Side-chain replacements in a minibinder for a TerB-C domain-containing protein

A surface that mixes carboxylates with exposed aromatic and aliphatic groups poses a chemical problem: a partner must cover the nonpolar parts without stripping water from charges it cannot compensate. The site considered here, on a TerB-C domain-containing protein from Eubacteriales, is such a surface.

Target sequence: MEISNEQLKKFRDLKIRRSDLSEGGKIELFNVAPEQNKPVPIFPEHVITLLNRFKTQEISKARLLEWVNTVMFTDLFDYAEEYQNSIASVFSELEEIDEEGKDLTPEKFDLLLTALQNNTEA

Starting binder, a helical protein of 63 residues: DEEERRRRRRRRVKNQLRKNIRRFIYRNGLSFDFASYIYRFLARLYDTNKELFYFIIRAYFLP

This is the structural model for those sequences.
């Protein structure tokens, strides 16, 4: 099964879900290398949009984690090189938010947002 | 500050772990769900037993 670059960009932009990338929402996305190449880049603006939609309750914690885990663990996406350290530091915090004591509090939200805006590590 | 240095080191370790797991999953044709599970297990292991963490990384996740 092959996933188009257009579908990956739609997923990055929060227009479709992981279930839309594969038949029946299969978790084998990682085994499908992009036909031609390059991972779809993730820029700070994409992570900022994710955070803001979570804050306004447009997306759930579960959807946020789906997005983060899909980006983190497939070769379909990669953090834009210029922003690698900043994005990686934010993902390090986001992937834990369903753990006890690790919730995305307003204080942590502001720290992560600021790091992305300034291209610094959280 | 000492806490900030520990936090930065932990983040760098987790990012390298992510890269190692992506390579491992890719080479072995494993599913996405196993990647995230293995990652979370090992990231927590780093927090509680760094010696065992590095032993496992060296033994199973590096070429």
């Amino acid at each position: 099964m092959e996933i188009s670059n257009e579908q990956l960009k739609k997923f990055r932009d929060l227009k479709i879900r992981r279930s839309d990338l594969s038949e029946g929402g299969k978790i084998e996305l990682f085994n499908v290398a992009p036909e031609q190449n390059k991972p779809v880049p993730i820029f700070p603006e994409h992570v900022i949009t994710l955070l803001n939609r979570f804050k306004t309750q447009e997306i759930s914690k579960a959807r946020l984690l789906e997005w983060v885990n899909t980006v983190m663990f497939t070769d379909l996406f990669d953090y834009a090189e210029e922003y690698q350290n900043s994005i990686a530091s934010v993902f390090s915090e986001l992937e834990e938010i369903d753990e006890e004591g690790k919730d995305l509090t307003p204080e942590k939200f502001d720290l992560l947002l600021t790091a992305l805006q300034n291209n610094t590590e959280a | 500050d000492e806490e900030e240095r520990r936090r930065r080191r932990r983040r760098r370790v987790k990012n390298q772990l992510r890269k190692n797991i992506r390579r491992f999953i890719y080479r072995n044709g494993l599913s996405f769900d196993f990647a995230s599970y293995i990652y979370r297990f090992l990231a927590r292991l780093y927090d509680t037993n760094k010696e065992l963490f590095y032993f496992i990384i060296r033994a199973y996740f590096l070429p």

All structures and binding effects below are computed, and would need testing by experiment. Each candidate is made from, and compared with, the parent sequence, meaning the best design up to that point. Target residues are identified as such; all others belong to the binder.

1. On this prediction, replacing N with Y at position 15 would weaken binding. N15, in the first helix, only grazes target Y79 and A88. The candidate has no reliable bound structure, so contacts cannot explain why the larger ring fares worse.

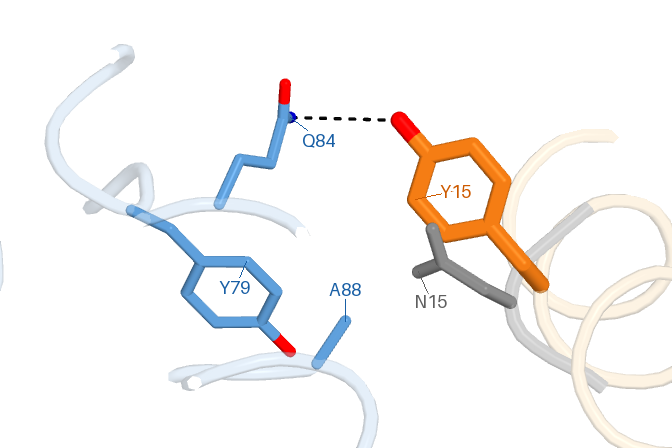
N to Y at position 15 near target Y79, Q84 and A88, with the old side chain gray, the new one orange and target residues blue. Throughout, dashed lines are the polar contacts of just the one model drawn; the discussion ignores those that don't recur across predictions.

2. Changing R to F at position 22 and L to A at position 30 is predicted to reduce affinity greatly. R22 lies against target F73, hydrogen-bonds to the backbone of target T74 and forms a salt bridge with target D75, while the loop residue L30 is marginal. Phenylalanine can make neither polar interaction, a plausible cause, but the replacements are not separated and the complex is uncertain.

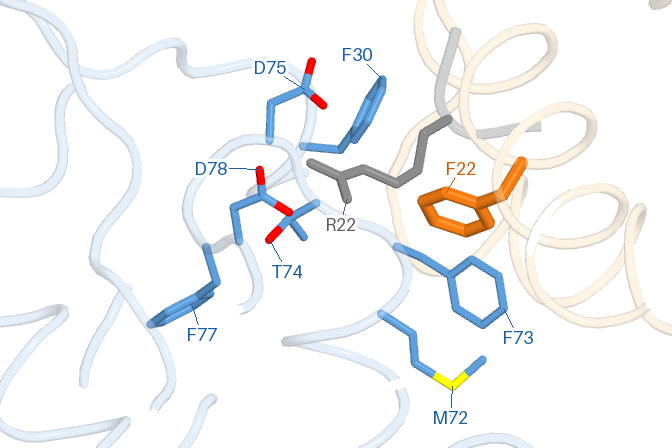
R to F at position 22, laid onto the parent's pose, near target F73, T74 and D75.

3. With N to D at position 20, S to R at position 36 and R to K at position 40, predicted affinity increases. In the second helix, S36 merely rests on target F73; R36 keeps that contact, hydrogen-bonds to target N69 and pairs with target E95 and D98. K40 bridges target E95 and E99, where R40 bridged target D98 and E99. Position 20 has no steady contact. An added cation suits this acidic cluster, though credit cannot be apportioned. All three replacements enter the parent sequence.

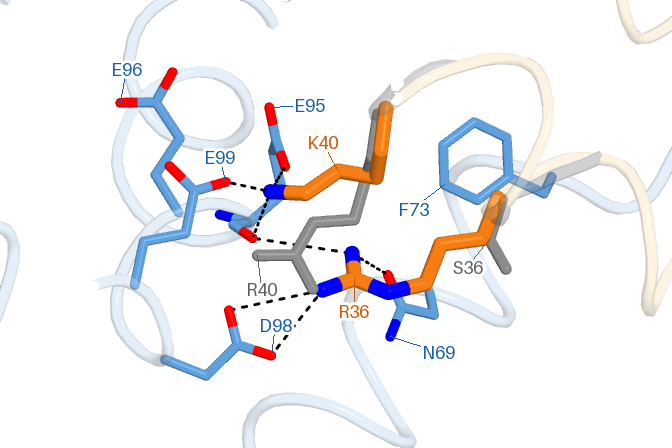
S to R at position 36 and R to K at position 40, with target N69, F73, E95, D98 and E99.

4. Replacing D with F at position 33 would, by computation, make binding weaker. D33 forms a salt bridge with target R18, despite sitting near the like charge of target E28. F33 finds no lasting partner and the binder shifts, suggesting that an ion pair has been surrendered for nothing.

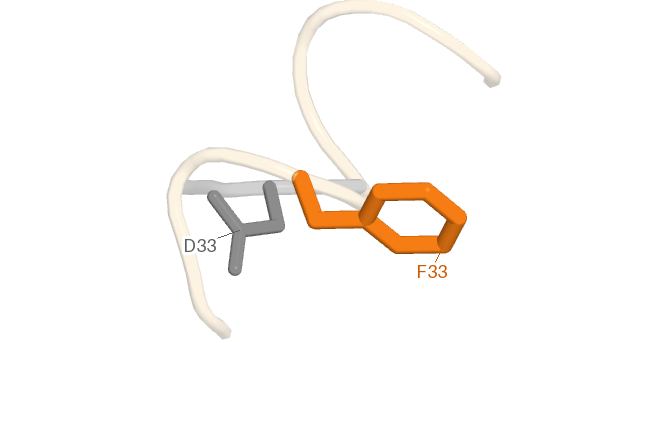
D to F at position 33, with the old binder laid onto the new pose and no target residue near enough to draw.

5. The candidate with R to N at position 10 and Y to R at position 39 has much lower predicted affinity. In the parent, R10 pairs with target E96, while Y39 packs against target F73 and E95 and hydrogen-bonds to the latter. No dependable complex emerges, and losing either the charge or the ring could be responsible.

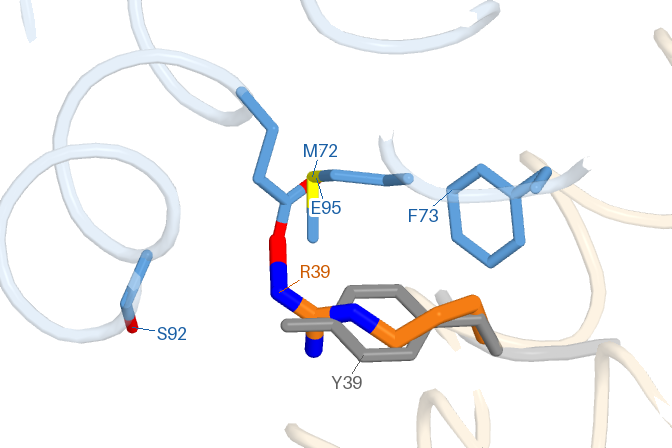
Y to R at position 39, with target M72, F73, S92 and E95.

6. After R to T at position 11 and R to M at position 18, computed affinity falls sharply. R11 lies along target S89 and S92 and pairs with target E93. Binder R18 covers target M72, F73 and Y79 and donates a hydrogen bond to the backbone of that methionine. Two first-helix charges disappear together, and without a credible pose their effects cannot be distinguished.

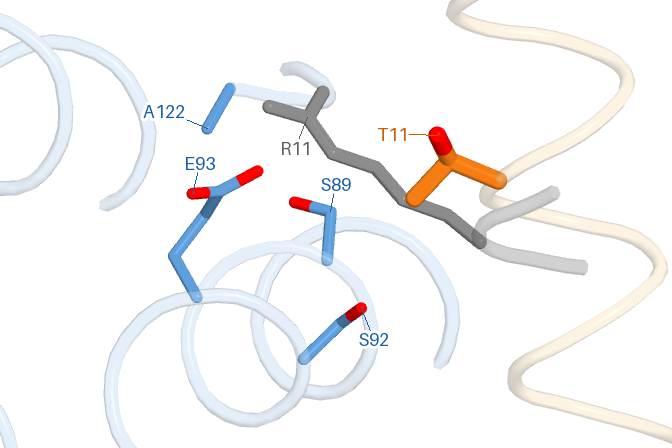
R to T at position 11, laid onto the parent's pose, beside target S89, S92, E93 and A122.

7. Changing R to K at position 22 and G to P at position 29 is expected to weaken binding. K22 retains the bonds to target T74 and D75 but loses the packing on target F73 and a hydrogen bond to the backbone of target F77. P29, in the loop, just brushes target N31. Arginine's broad guanidinium group may offer more than charge, although proline could also strain the loop.

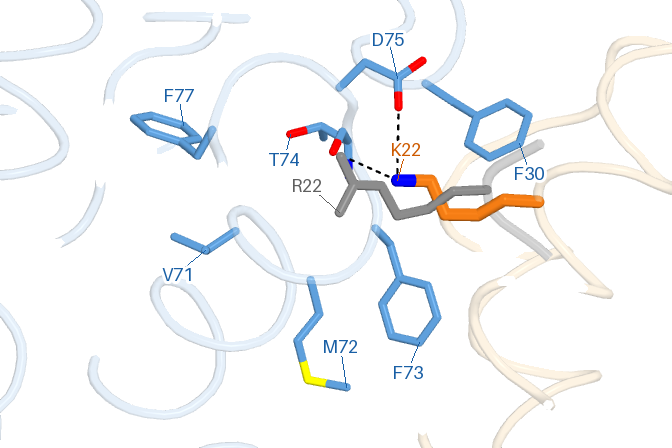
R to K at position 22, with target F73, T74, D75 and F77.

8. Together, R to M at position 18, K to L at position 19 and F to I at position 32 reduce predicted affinity. The binder shifts, and M18 holds none of the arginine's contacts. L19 gains packing on target Y79, Q84 and A88, while I32 touches target R18, N69 and T74 instead of target F73, T74 and D75. The new packing apparently does not offset the losses, which include the salt bridge from R10.

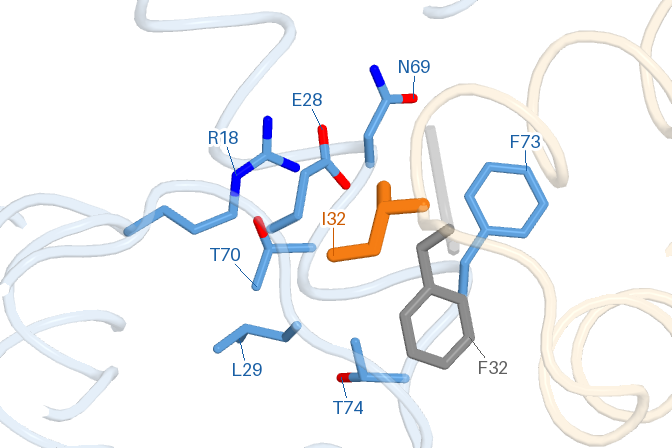
F to I at position 32, with the old binder laid onto the new pose, near target R18, N69, F73 and T74.

9. Relative to the parent sequence, R to V at position 11 raises computed affinity. Valine keeps the packing on target S89 and S92 but gives up the salt bridge to target E93. The hydrogen bond to the backbone of target A122 passes from R11 to R7. A compact nonpolar group may cover these small serines at less cost than a long, flexible cation. V11 is carried forward.

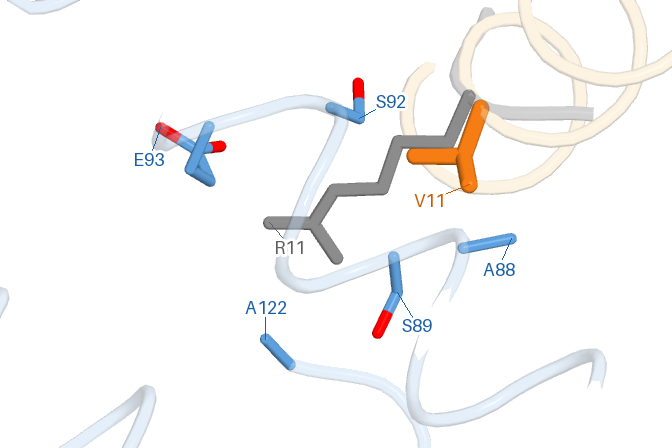
R to V at position 11, with target S89, S92, E93 and A122.

10. Replacing R with F at position 18 and Y with V at position 26 would make predicted binding far weaker. F18 keeps no steady hold on target M72, F73 or Y79. V26 meets target F30 and F73, whereas Y26 touched target L29, but the binder has moved and both R7 and R10 lose their bonds. A rigid ring may be a poor substitute for binder R18, though position 26 may contribute.

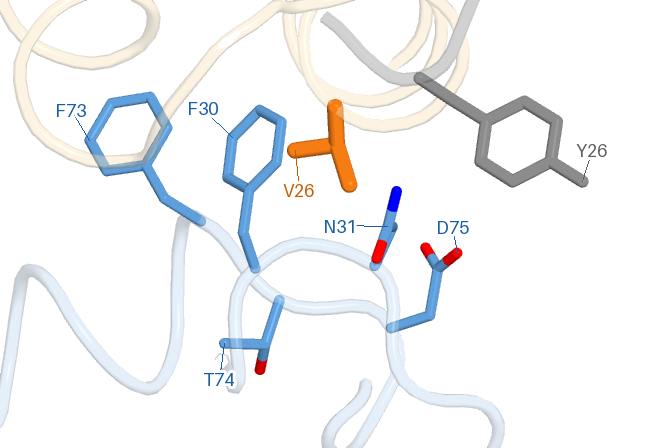
Y to V at position 26, with the old binder laid onto the new pose, near target F30, N31 and F73.

11. The pair R to L at position 36 and Y to L at position 39 is strongly affinity-reducing in the model. Leucine can reproduce neither the bonds from R36 to target N69 and D98 nor that from Y39 to target E95. The second helix presumably needs some of this polar chemistry, but the candidate cannot be placed with confidence.

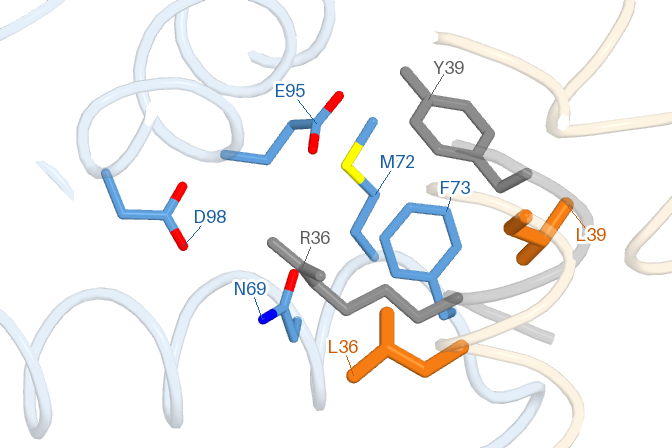
R to L at position 36 and Y to L at position 39, with target N69, M72, F73, E95 and D98.

12. With Y to L at position 39 alone, predicted affinity decreases greatly. L39 still touches target F73, but loses target M72 and E95, including the hydrogen bond. Tyrosine appears to suit this boundary because its ring covers nonpolar surface while its hydroxyl meets a carboxylate. This replacement could by itself account for the preceding result.

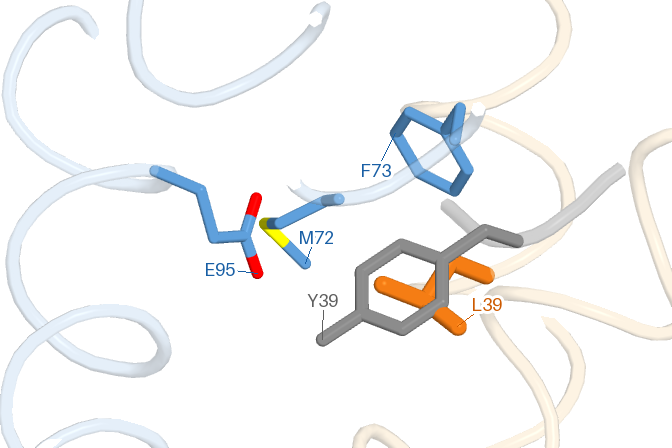
Y to L at position 39, with target M72, F73 and E95.

13. Changing R to K at position 7 and R to M at position 18 is computed to weaken binding severely. In the parent, R7 bonds to the backbone of target A122, and binder R18 bonds to target M72 and Y79. Methionine cannot donate such hydrogen bonds, but with no trustworthy pose the cause remains open.

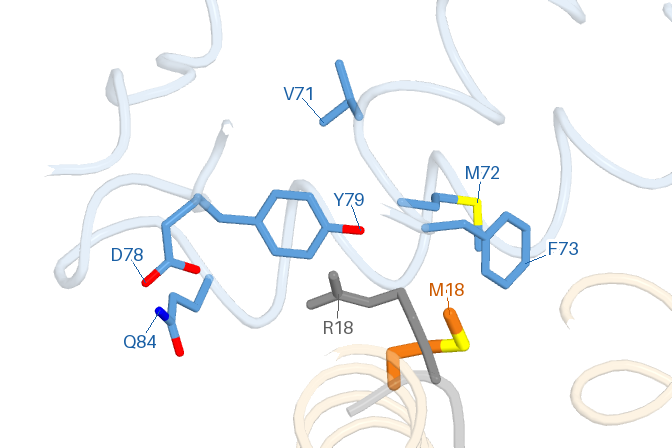
R to M at position 18, with target M72, F73 and Y79.

14. The replacement R to E at position 7 lowers predicted affinity. The hydrogen bond to target A122 disappears, and the new carboxylate lies near target E93. Repulsion between the two acids is a likely contributor.

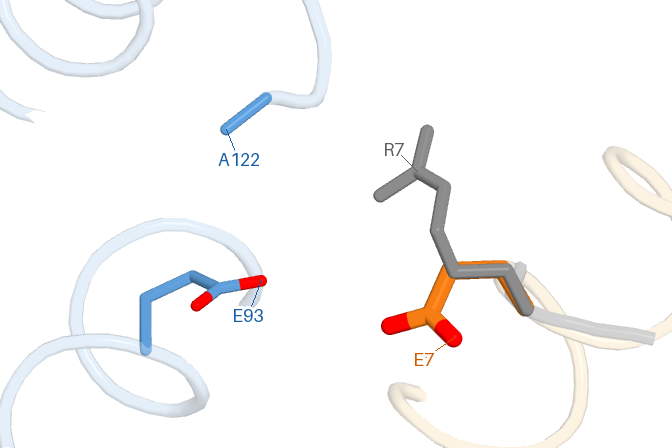
R to E at position 7, with target E93 and A122.

15. Following N to Y at position 15 and R to M at position 18, computed affinity is roughly maintained. M18 preserves the packing on target M72, F73 and Y79 without the hydrogen bonds. Y15 extends beyond target A88 to target Y79 and Q84, hydrogen-bonding to the glutamine. These gains may balance the losses, although Y15 alone was unfavorable in the starting design. The parent is retained.

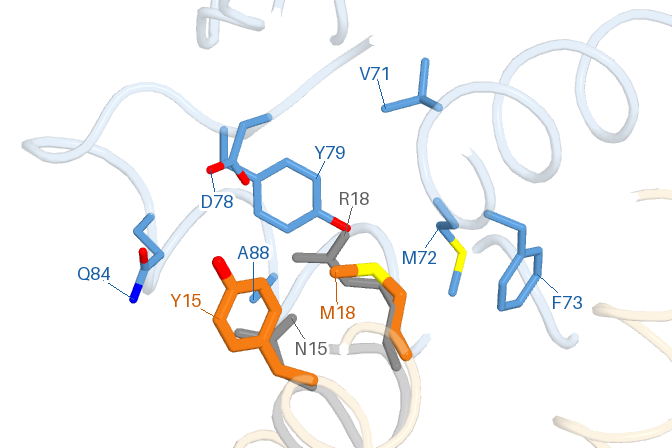
N to Y at position 15 and R to M at position 18, with target M72, F73, Y79, Q84 and A88.

16. On this prediction, F to I at position 32 with A to K at position 59 would strengthen binding. F32 touches only target T74, whereas I32 nestles among target R18, I27, E28, N69, T70, F73 and T74, and its backbone hydrogen-bonds to target E28. Position 59, in the third helix, has no steady contact either way. Better fit of the branched side chain is the likelier explanation, though it is not isolated, and in candidate 8 other changes may have masked it. Both replacements are kept.

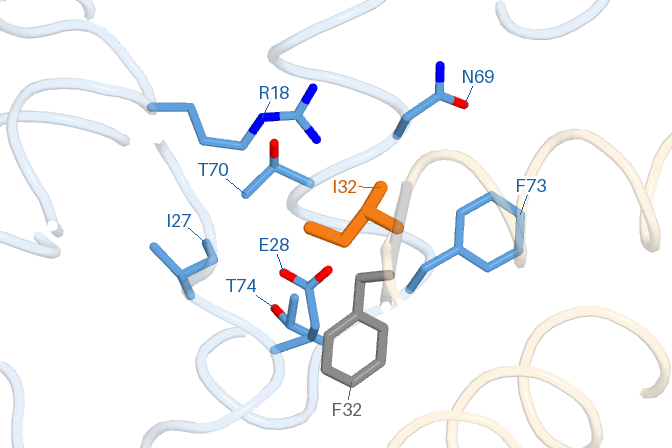
F to I at position 32, with the old binder laid onto the new pose, among target R18, I27, E28, N69, T70, F73 and T74.

17. On its own, R to M at position 18 is predicted to reduce affinity greatly. M18 still packs on target M72, F73 and Y79, but the backbone hydrogen bond is gone, and I32 loses its packing on target I27 and E28. Nonpolar contact alone seems insufficient, which suggests that Y15 was compensating in candidate 15.

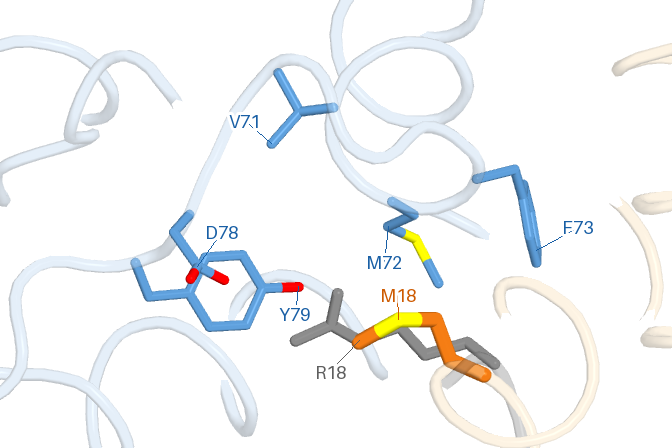
R to M at position 18, with target M72, F73 and Y79.

18. With N to Y at position 15 and Y to R at position 26, modelled affinity decreases. Y15 reaches target Y79 and Q84 but leaves target A88. R26 forms a salt bridge with target D75, which Y26 did not, while R22 stops packing on that aspartate. The contacts do not clearly explain the decline; the two arginines may compete, or Y15 may be useful only beside M18.

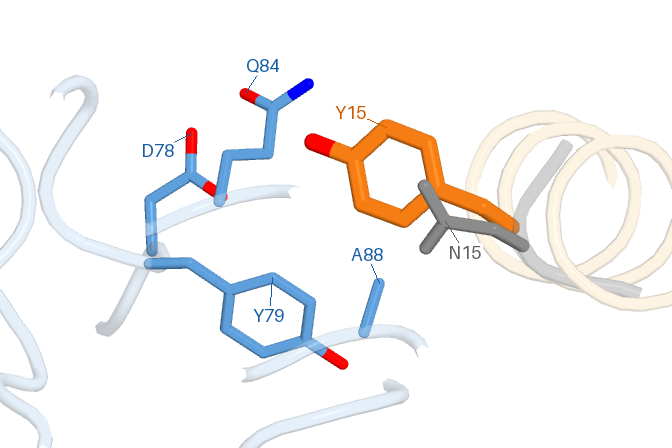
N to Y at position 15, with target Y79, Q84 and A88.

19. Changing K to E at position 14, S to D at position 31 and K to L at position 40 would make computed binding much weaker. E14 keeps a hydrogen bond to target S92 but loses the salt bridges to target E95 and E96. L40 only rests on target E95, forfeiting bridges to target E95, D98 and E99. D31 loses the serine's faint contact with target E28. Each replacement makes the binder more negative, which probably clashes with this acidic surface.

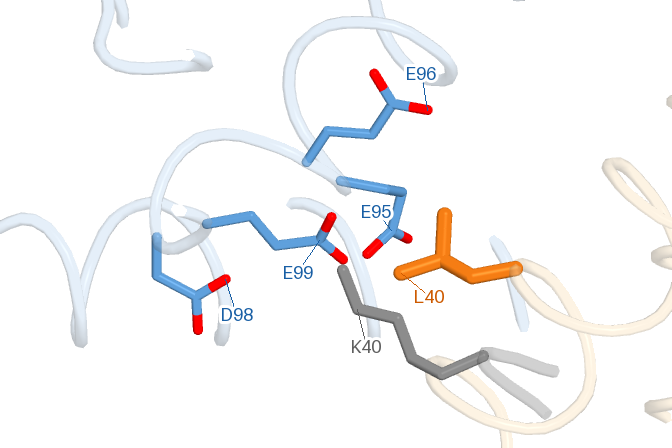
K to L at position 40, with target E95, E96, D98 and E99.

The best design is candidate 16, which is predicted to bind far better than the starting sequence and has a confidently modelled interface. It carries V11, D20, I32, R36, K40 and K59.

Final sequence: DEEERRRRRRVRVKNQLRKDIRRFIYRNGLSIDFARYIYKFLARLYDTNKELFYFIIRKYFLP

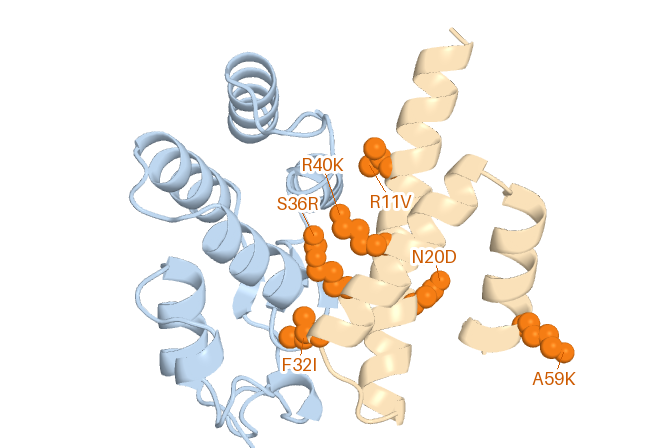
The final complex, with the target pale blue, the binder pale orange and the side chains that differ from the start as orange spheres.

The predictions favor a binder that surrounds target M72 and F73 with side chains able both to pack and to hydrogen-bond. Arginine at position 18 and tyrosine at position 39 have the clearest support, since a single nonpolar replacement at either is very costly. Arginine at position 22 appears to serve similarly beside target T74 and D75. Compact branched residues suit two spots: valine at position 11 and, less certainly, isoleucine at position 32.

Around this center, the predictions favor complementary charge. R10, K14, R36 and K40 face target E95, E96, D98 and E99, R7 reaches the target's C-terminal residue, and D33 pairs with target R18, although several of these are tested only in combination. They disfavor acids facing the target's carboxylates, aromatic replacements at positions 15 and 33 on their own, and exchanging the central hydrogen-bond donors for purely nonpolar groups.